Client: The target is a STAS/SEC14 domain-containing protein from Bacteroidota: MKMYQNDHVVVAVEYHAHLLQQVWQGLPSSENYREASLVSLQLAEKHHLSRWLIDQQQLRQFNPMDLQWFTQQWLPEAIYRLPARVRIAVVLTDLNQFNKLGSDLVLRAAFDMNPAIASRYFLDTASARAWLSTPHPSP

The starting minibinder is: QKYSKQTREYNMMYLRMYIEERERNGASEDDDSDSAFGLEFDSDSDFGSRGTFTLAEAKRLLRALQ

Modelled complex:
Amino acid sequence: MKMYQNDHVVVAVEYHAHLLQQVWQGLPSSENYREASLVSLQLAEKHHLSRWLIDQQQLRQFNPMDLQWFTQQWLPEAIYRLPARVRIAVVLTDLNQFNKLGSDLVLRAAFDMNPAIASRYFLDTASARAWLSTPHPSP
Amino acid sequence: QKYSKQTREYNMMYLRMYIEERERNGASEDDDSDSAFGLEFDSDSDFGSRGTFTLAEAKRLLRALQ
Repeated sequence: MKMYQNDHVVVAVEYHAHLLQQVWQGLPSSENYREASLVSLQLAEKHHLSRWLIDQQQLRQFNPMDLQWFTQQWLPEAIYRLPARVRIAVVLTDLNQFNKLGSDLVLRAAFDMNPAIASRYFLDTASARAWLSTPHPSP
Repeated sequence: QKYSKQTREYNMMYLRMYIEERERNGASEDDDSDSAFGLEFDSDSDFGSRGTFTLAEAKRLLRALQ
């Protein structure tokens, strides 16, 4: 179910699966990025969305200042408001090293704050969805 | 032209952020292991280590972009 949209992202929720999906494209402005991030946090807190699918296949690039904002402002709030055991699947094109670099920085910061967070990279959404659907493994 | 310059600026900022974080976590330029910084990959994924910079590579690329 689509819950939010702007020129650069669609945010959808699958309530039964406790799944939040973001599908990014192009070069999001800071306003696009930060609003979608805040909406995603509200949705995930309200509906206990512990499975995140972040599709970056059509993303050109996030603004690094927005990733800095995310790690410095968004993550500290999210850690207290979200389920403790969150799984995050990130879908990238192969060879897009700078988008992976950005995601590495964000996901490492999240793991440092909560080691129970599990994250993986995938080349397609089908593989990502399959991993998110498996029973939660023990650390 | 415009996108080229913006992309270069963003890539420089990403590299600086990455280098700072790696060094805060004790990495050195001779450390070729980035699996502790990187995340677990699906075993069927082609991402291996291909999508991750070593610290030395990141510093070299940052200098080249400046």

Consultant: All structures and binding effects here are computed predictions, not measurements.

Client: The first variant changes the binder with Y18->Q and F41->W. Y18 lies against target L101 and L105, while F41 grazes target R120 and Y121.

Consultant: Computed binding goes down. W41 meets target K100 and Y121, but Q18 keeps only L101. Polar glutamine may cover the two leucines less well than a ring, though either change could be responsible.

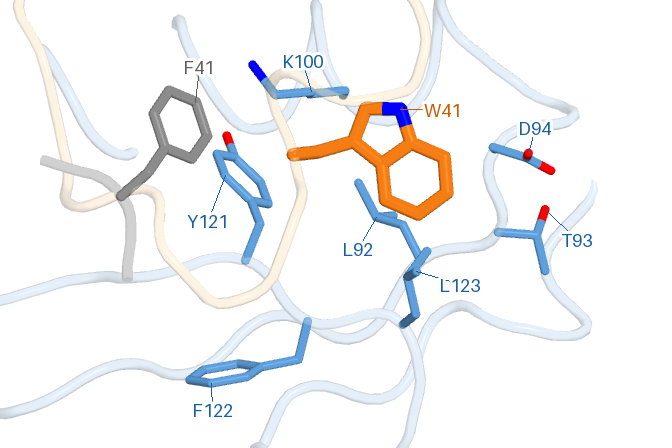
F41->W near target K100 and Y121, with the old binder overlaid on the new pose (old side chain gray, new orange, target blue). These views use one predicted model apiece and draw its polar contacts as dashes; the text goes by what most predictions agree on, which may be fewer bonds.

Client: What about N11->M? In the binder's first helix, N11 hydrogen-bonds to target Q61 and touches F98.

Consultant: It is predicted to diminish binding sharply. Methionine keeps the F98 contact but loses the hydrogen bond, suggesting that this spot needs a polar partner for Q61.

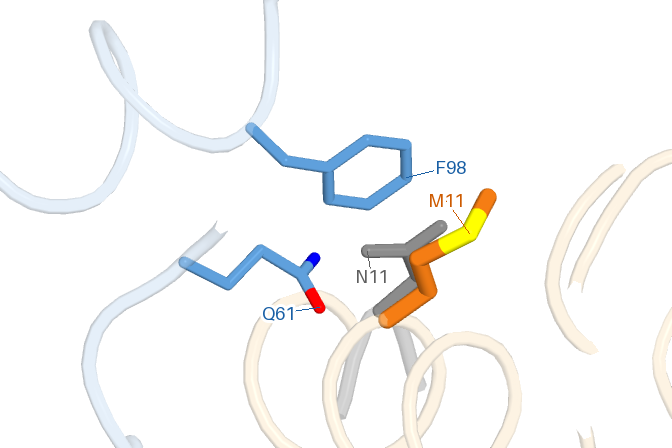
N11->M beside target Q61 and F98.

Client: Next come T7->Y, F37->H and L39->F. T7 brushes target Q61. In the binder's loop, F37 contacts target D104, L105 and R108, and L39 contacts target L107 and Y121.

Consultant: This variant is predicted to bind more weakly. The pose shifts, Y7 hydrogen-bonds to target R60, F39 meets target F111, and H37 has no lasting contact. Losing the phenylalanine at 37 may outweigh the gains.

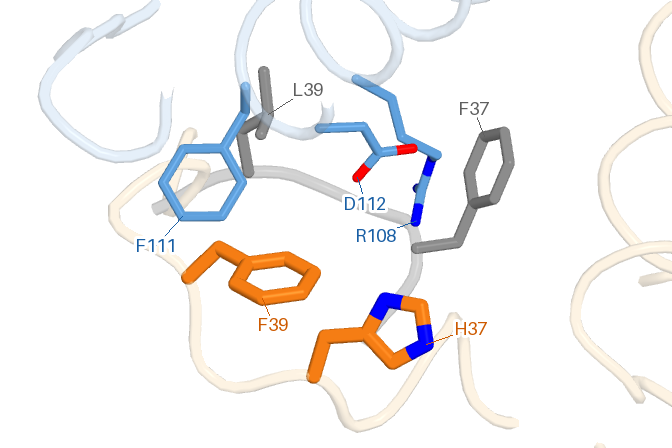
L39->F and F37->H, overlaid on the new pose near target R108, F111 and D112.

Client: And Y10->N, F41->L and F53->S? Y10 spans target Q61 through P64, F41 makes only light contact, and F53 rests on target Q97, F98 and L101.

Consultant: Computed binding goes down steeply. In a shifted pose, N10 hydrogen-bonds to target Q61, L41 remains marginal and S53 disengages. Uncovering the target's hydrophobic F98 and L101 is a plausible cause, though not isolated.

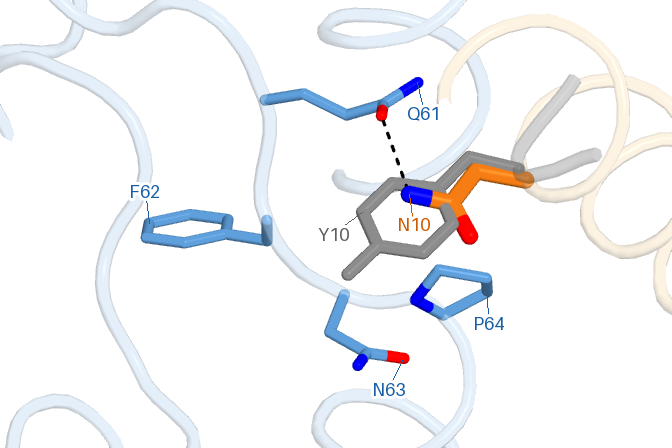
Y10->N beside target Q61 through P64.

Client: What do R22->Y, G48->L and T52->A do? R22 and G48 have no steady partner, and T52 hydrogen-bonds to target K100.

Consultant: They are predicted to boost binding, so this variant replaces the start as the baseline. L48 nestles against target K100, Y121, F122 and L123, while A52's backbone hydrogen-bonds to target Q97 and D104. Binder Y18 also bonds to D104, and Y22 stays unengaged. Leucine probably fills unused surface while small alanine lets the loop settle closer.

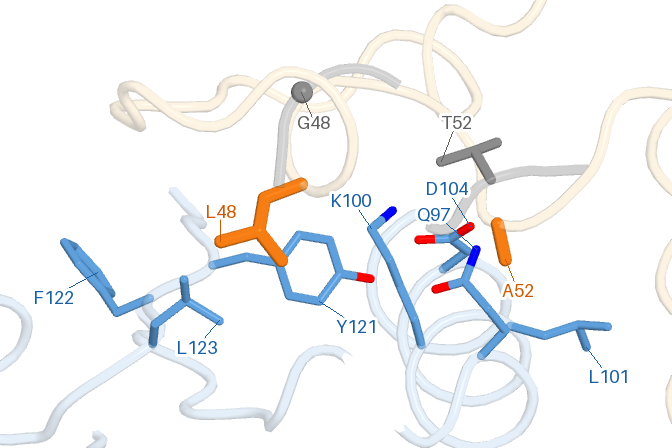
T52->A and G48->L with target Q97, K100, D104 and Y121.

Client: On that baseline, how does G51->P fare? This loop glycine only skims target K100 and D104.

Consultant: It is predicted to stabilize the complex and is carried forward. Proline touches just as little, although binder M17 gains contact with target Q68, and binder E21 with target R108. Its restricted backbone may hold the loop in a useful shape.

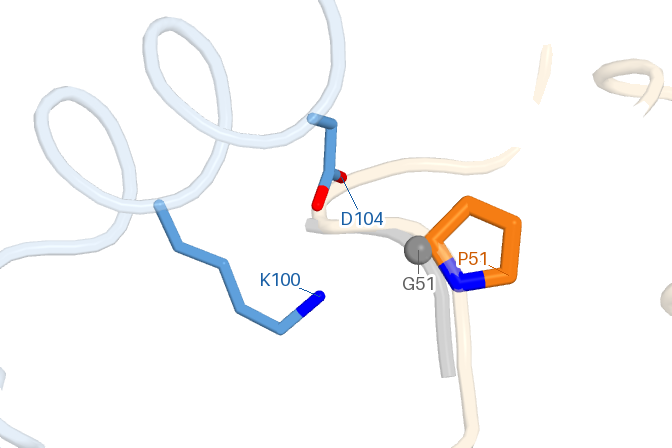
G51->P near target K100 and D104.

Client: Now G38->D, L48->G and R50->K. The backbones of G38 and R50 hydrogen-bond to target R108 and K100 respectively, and L48 leans on target Y121 and F122.

Consultant: Predicted binding is much weaker. K50 keeps its backbone bond, but D38 does not, G48 hardly reaches the target, and binder Y18 loses target D104. Removing the leucine and replacing the flexible glycine at 38 could both contribute.

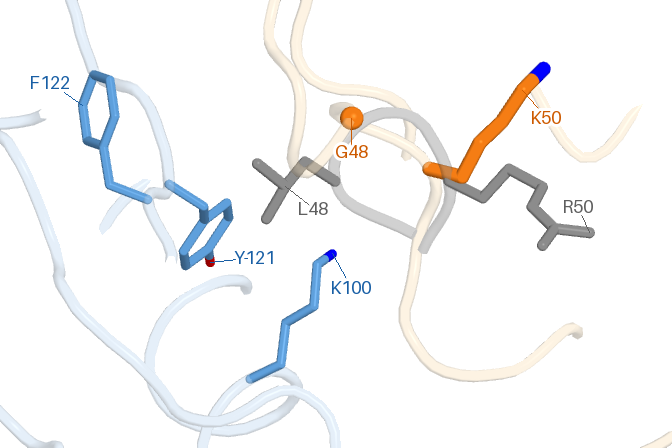
L48->G and R50->K with target K100, Y121 and F122.

Client: What about Y10->F with D42->Q? Y10 covers target Q61 through P64 and hydrogen-bonds to N63, while D42 just reaches target R120.

Consultant: Computed binding goes up, making this the baseline. F10 keeps most contacts without the hydrogen bond. Q42 lies against target R120 and forms a backbone-to-backbone hydrogen bond with Y121. Pairing with that target strand may explain the gain, but neither change is tested alone.

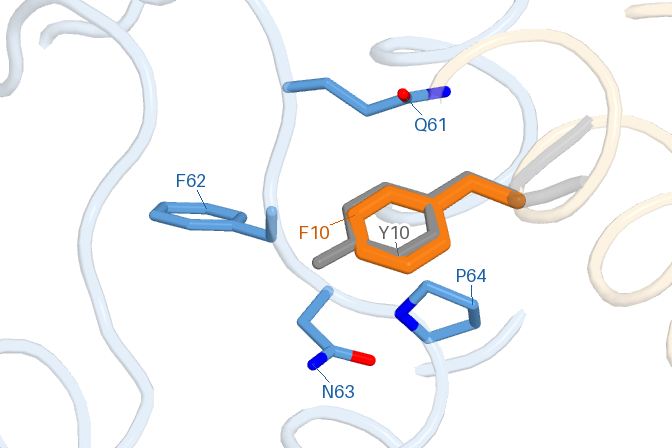
Y10->F beside target Q61 through P64.

Client: And F37->N with A52->N? F37 contacts target D104 and R108. A52 touches target K100 and L101, with backbone bonds to Q97 and D104.

Consultant: The pair is predicted to destabilize the complex greatly. N37 scarcely meets target R108. N52 bonds to the backbone of target Q97, but both it and binder Y18 lose target D104. The missing ring, crowding at 52, or both may unseat the loop.

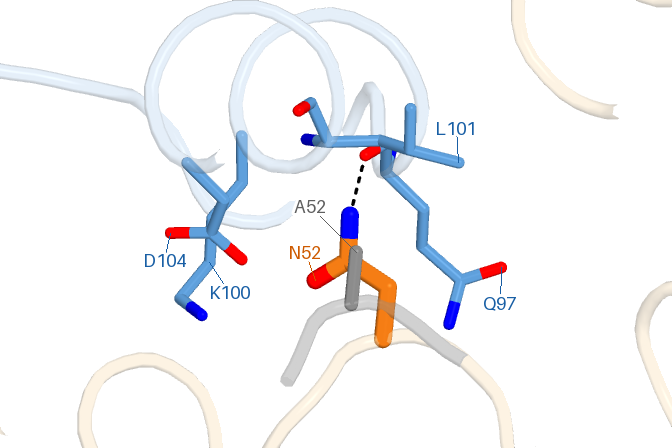
A52->N among target Q97, K100, L101 and D104.

Client: How about F10->T alone? The ring contacts target Q61, N63 and P64.

Consultant: Computed binding is about the same, so the baseline keeps F10. Threonine still touches Q61 and P64, suggesting that a ring is optional here.

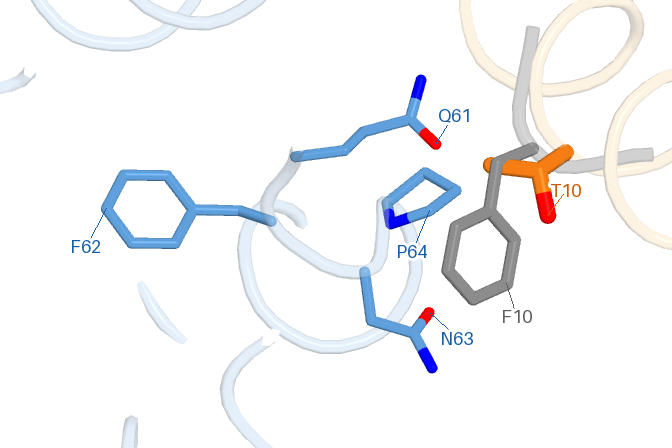
F10->T beside target Q61 through P64.

Client: Next are T7->H, D44->Y and A52->Y. T7 grazes target R60 and Q61, D44 forms a salt bridge with target R120, and A52's backbone bonds to target Q97 and D104.

Consultant: They are predicted to diminish binding substantially. H7 stays peripheral, Y44 trades the salt bridge for a hydrogen bond, and Y52 bonds to Q97 but not D104. Binder L39 also loses target L107 and F111. Bulk at 52 or the lost charge at 44 may be responsible.

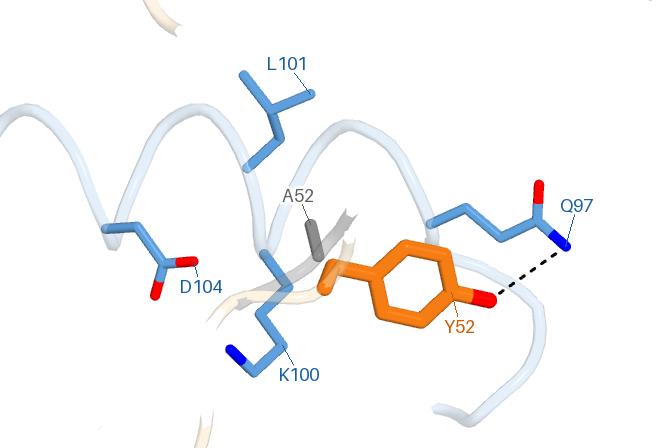
A52->Y among target Q97, K100, L101 and D104.

Client: What happens with F37->E and D44->W? F37 sits against target D104 and R108, and D44 pairs with target R120.

Consultant: This variant is predicted to bind far more weakly. The pose moves, W44 meets target F122 without a salt bridge, and E37 finds no steady partner. A negative charge apparently cannot replace the ring beside target R108, although the change at 44 clouds that reading.

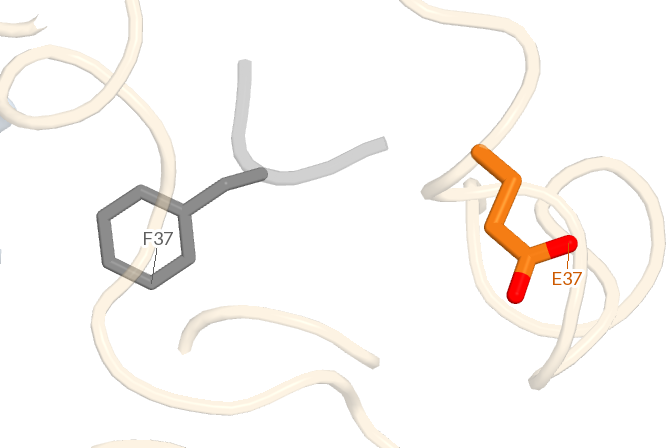
F37->E, overlaid on the new pose, with no target residue close enough to draw.

Client: And Y14->L with Q42->E? Y14 contacts target Q61, P64, L67, F98, L101 and G102, and bonds to F62's backbone. Q42 lies along target R120 and Y121.

Consultant: Computed binding holds roughly level, and the baseline stays. L14 retains only target P64, F98 and L101, while E42 keeps the backbone pairing and adds a salt bridge to target R120. A gain may offset a loss, or both may matter little.

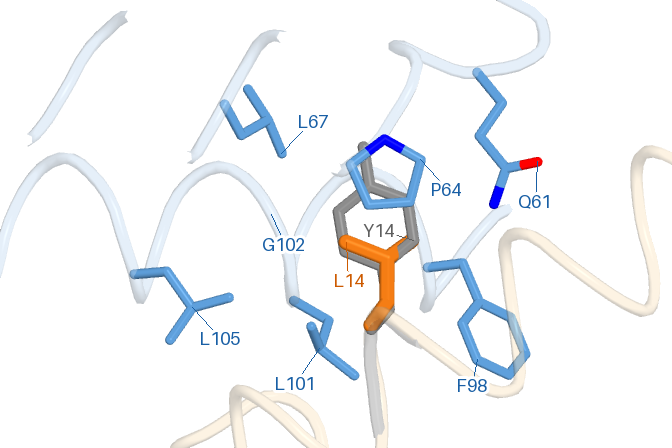
Y14->L among target P64, L67, F98 and L101.

Client: What about L61->V in the binder's second helix? L61 touches target F98.

Consultant: Predicted binding is essentially unchanged, and the change is not kept. The shorter valine loses that contact, which is probably dispensable because other binder residues also cover F98.

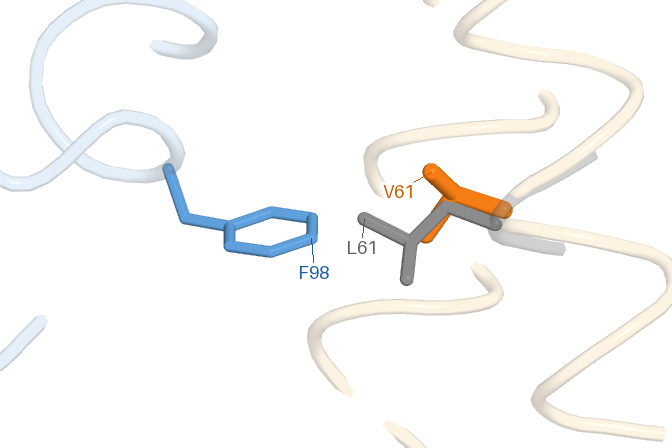
L61->V near target F98.

Client: And P51->G? The proline only brushes target K100 and D104.

Consultant: The reversal is predicted to destabilize the complex, so proline stays. Local contacts are similar, but binder E21 loses its salt bridge to target R108. This again suggests that proline acts through loop shape.

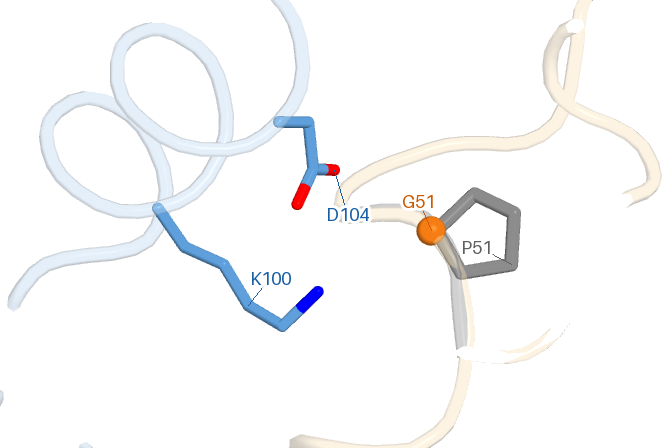
P51->G near target K100 and D104.

Client: How does M13->Q fare? M13 rests against target P64, M65 and Q68.

Consultant: Computed binding hardly moves, leaving the baseline in place. Q13 keeps only P64, so the contacts with target M65 and Q68 seem to add little.

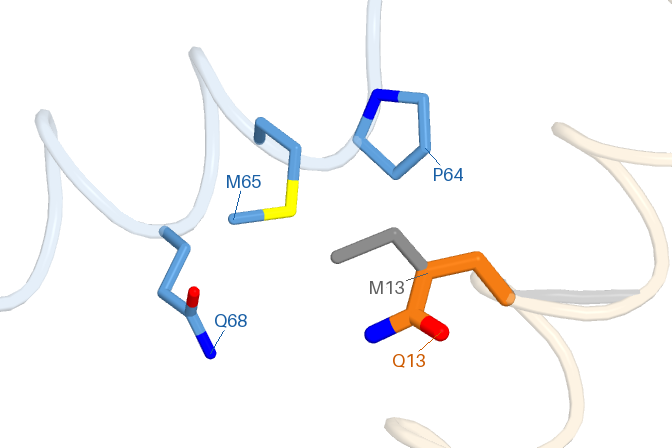
M13->Q beside target P64, M65 and Q68.

Client: Which design is best overall?

Consultant: The one carrying Y10->F, R22->Y, D42->Q, G48->L, G51->P and T52->A. It has a confidently modelled interface and is predicted to bind far more tightly than the start: QKYSKQTREFNMMYLRMYIEEYERNGASEDDDSDSAFGLEFQSDSDFLSRPAFTLAEAKRLLRALQ

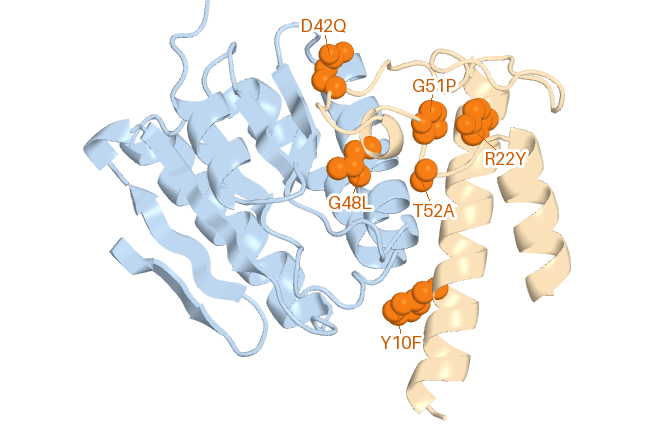
The final complex, with the target pale blue, the binder pale orange and changed side chains as orange spheres.

Client: So what does this target want from a binder?

Consultant: The predictions favor hydrophobic cover over target F98, L101 and L105, supplied here by binder Y14, L15, Y18 and F53, alongside a hydrogen bond from binder N11 to target Q61.

In the binder's loop, they favor phenylalanine at 37 against target R108, leucine at 48 against target Y121 and F122, proline at 51 and a small residue at 52. Backbone pairing from binder 42 to target Y121 and an acidic side chain near target R120 also appear useful. Apart from the proline, these loop preferences are inferred from combined changes.

Binder positions 10, 13 and 61 tolerate threonine, glutamine and valine respectively. The predictions argue against methionine at 11 and glycine at 51 and, less certainly, against removing the rings at 18, 37 and 53, stripping the side chain from 48, or adding bulk at 44 and 52.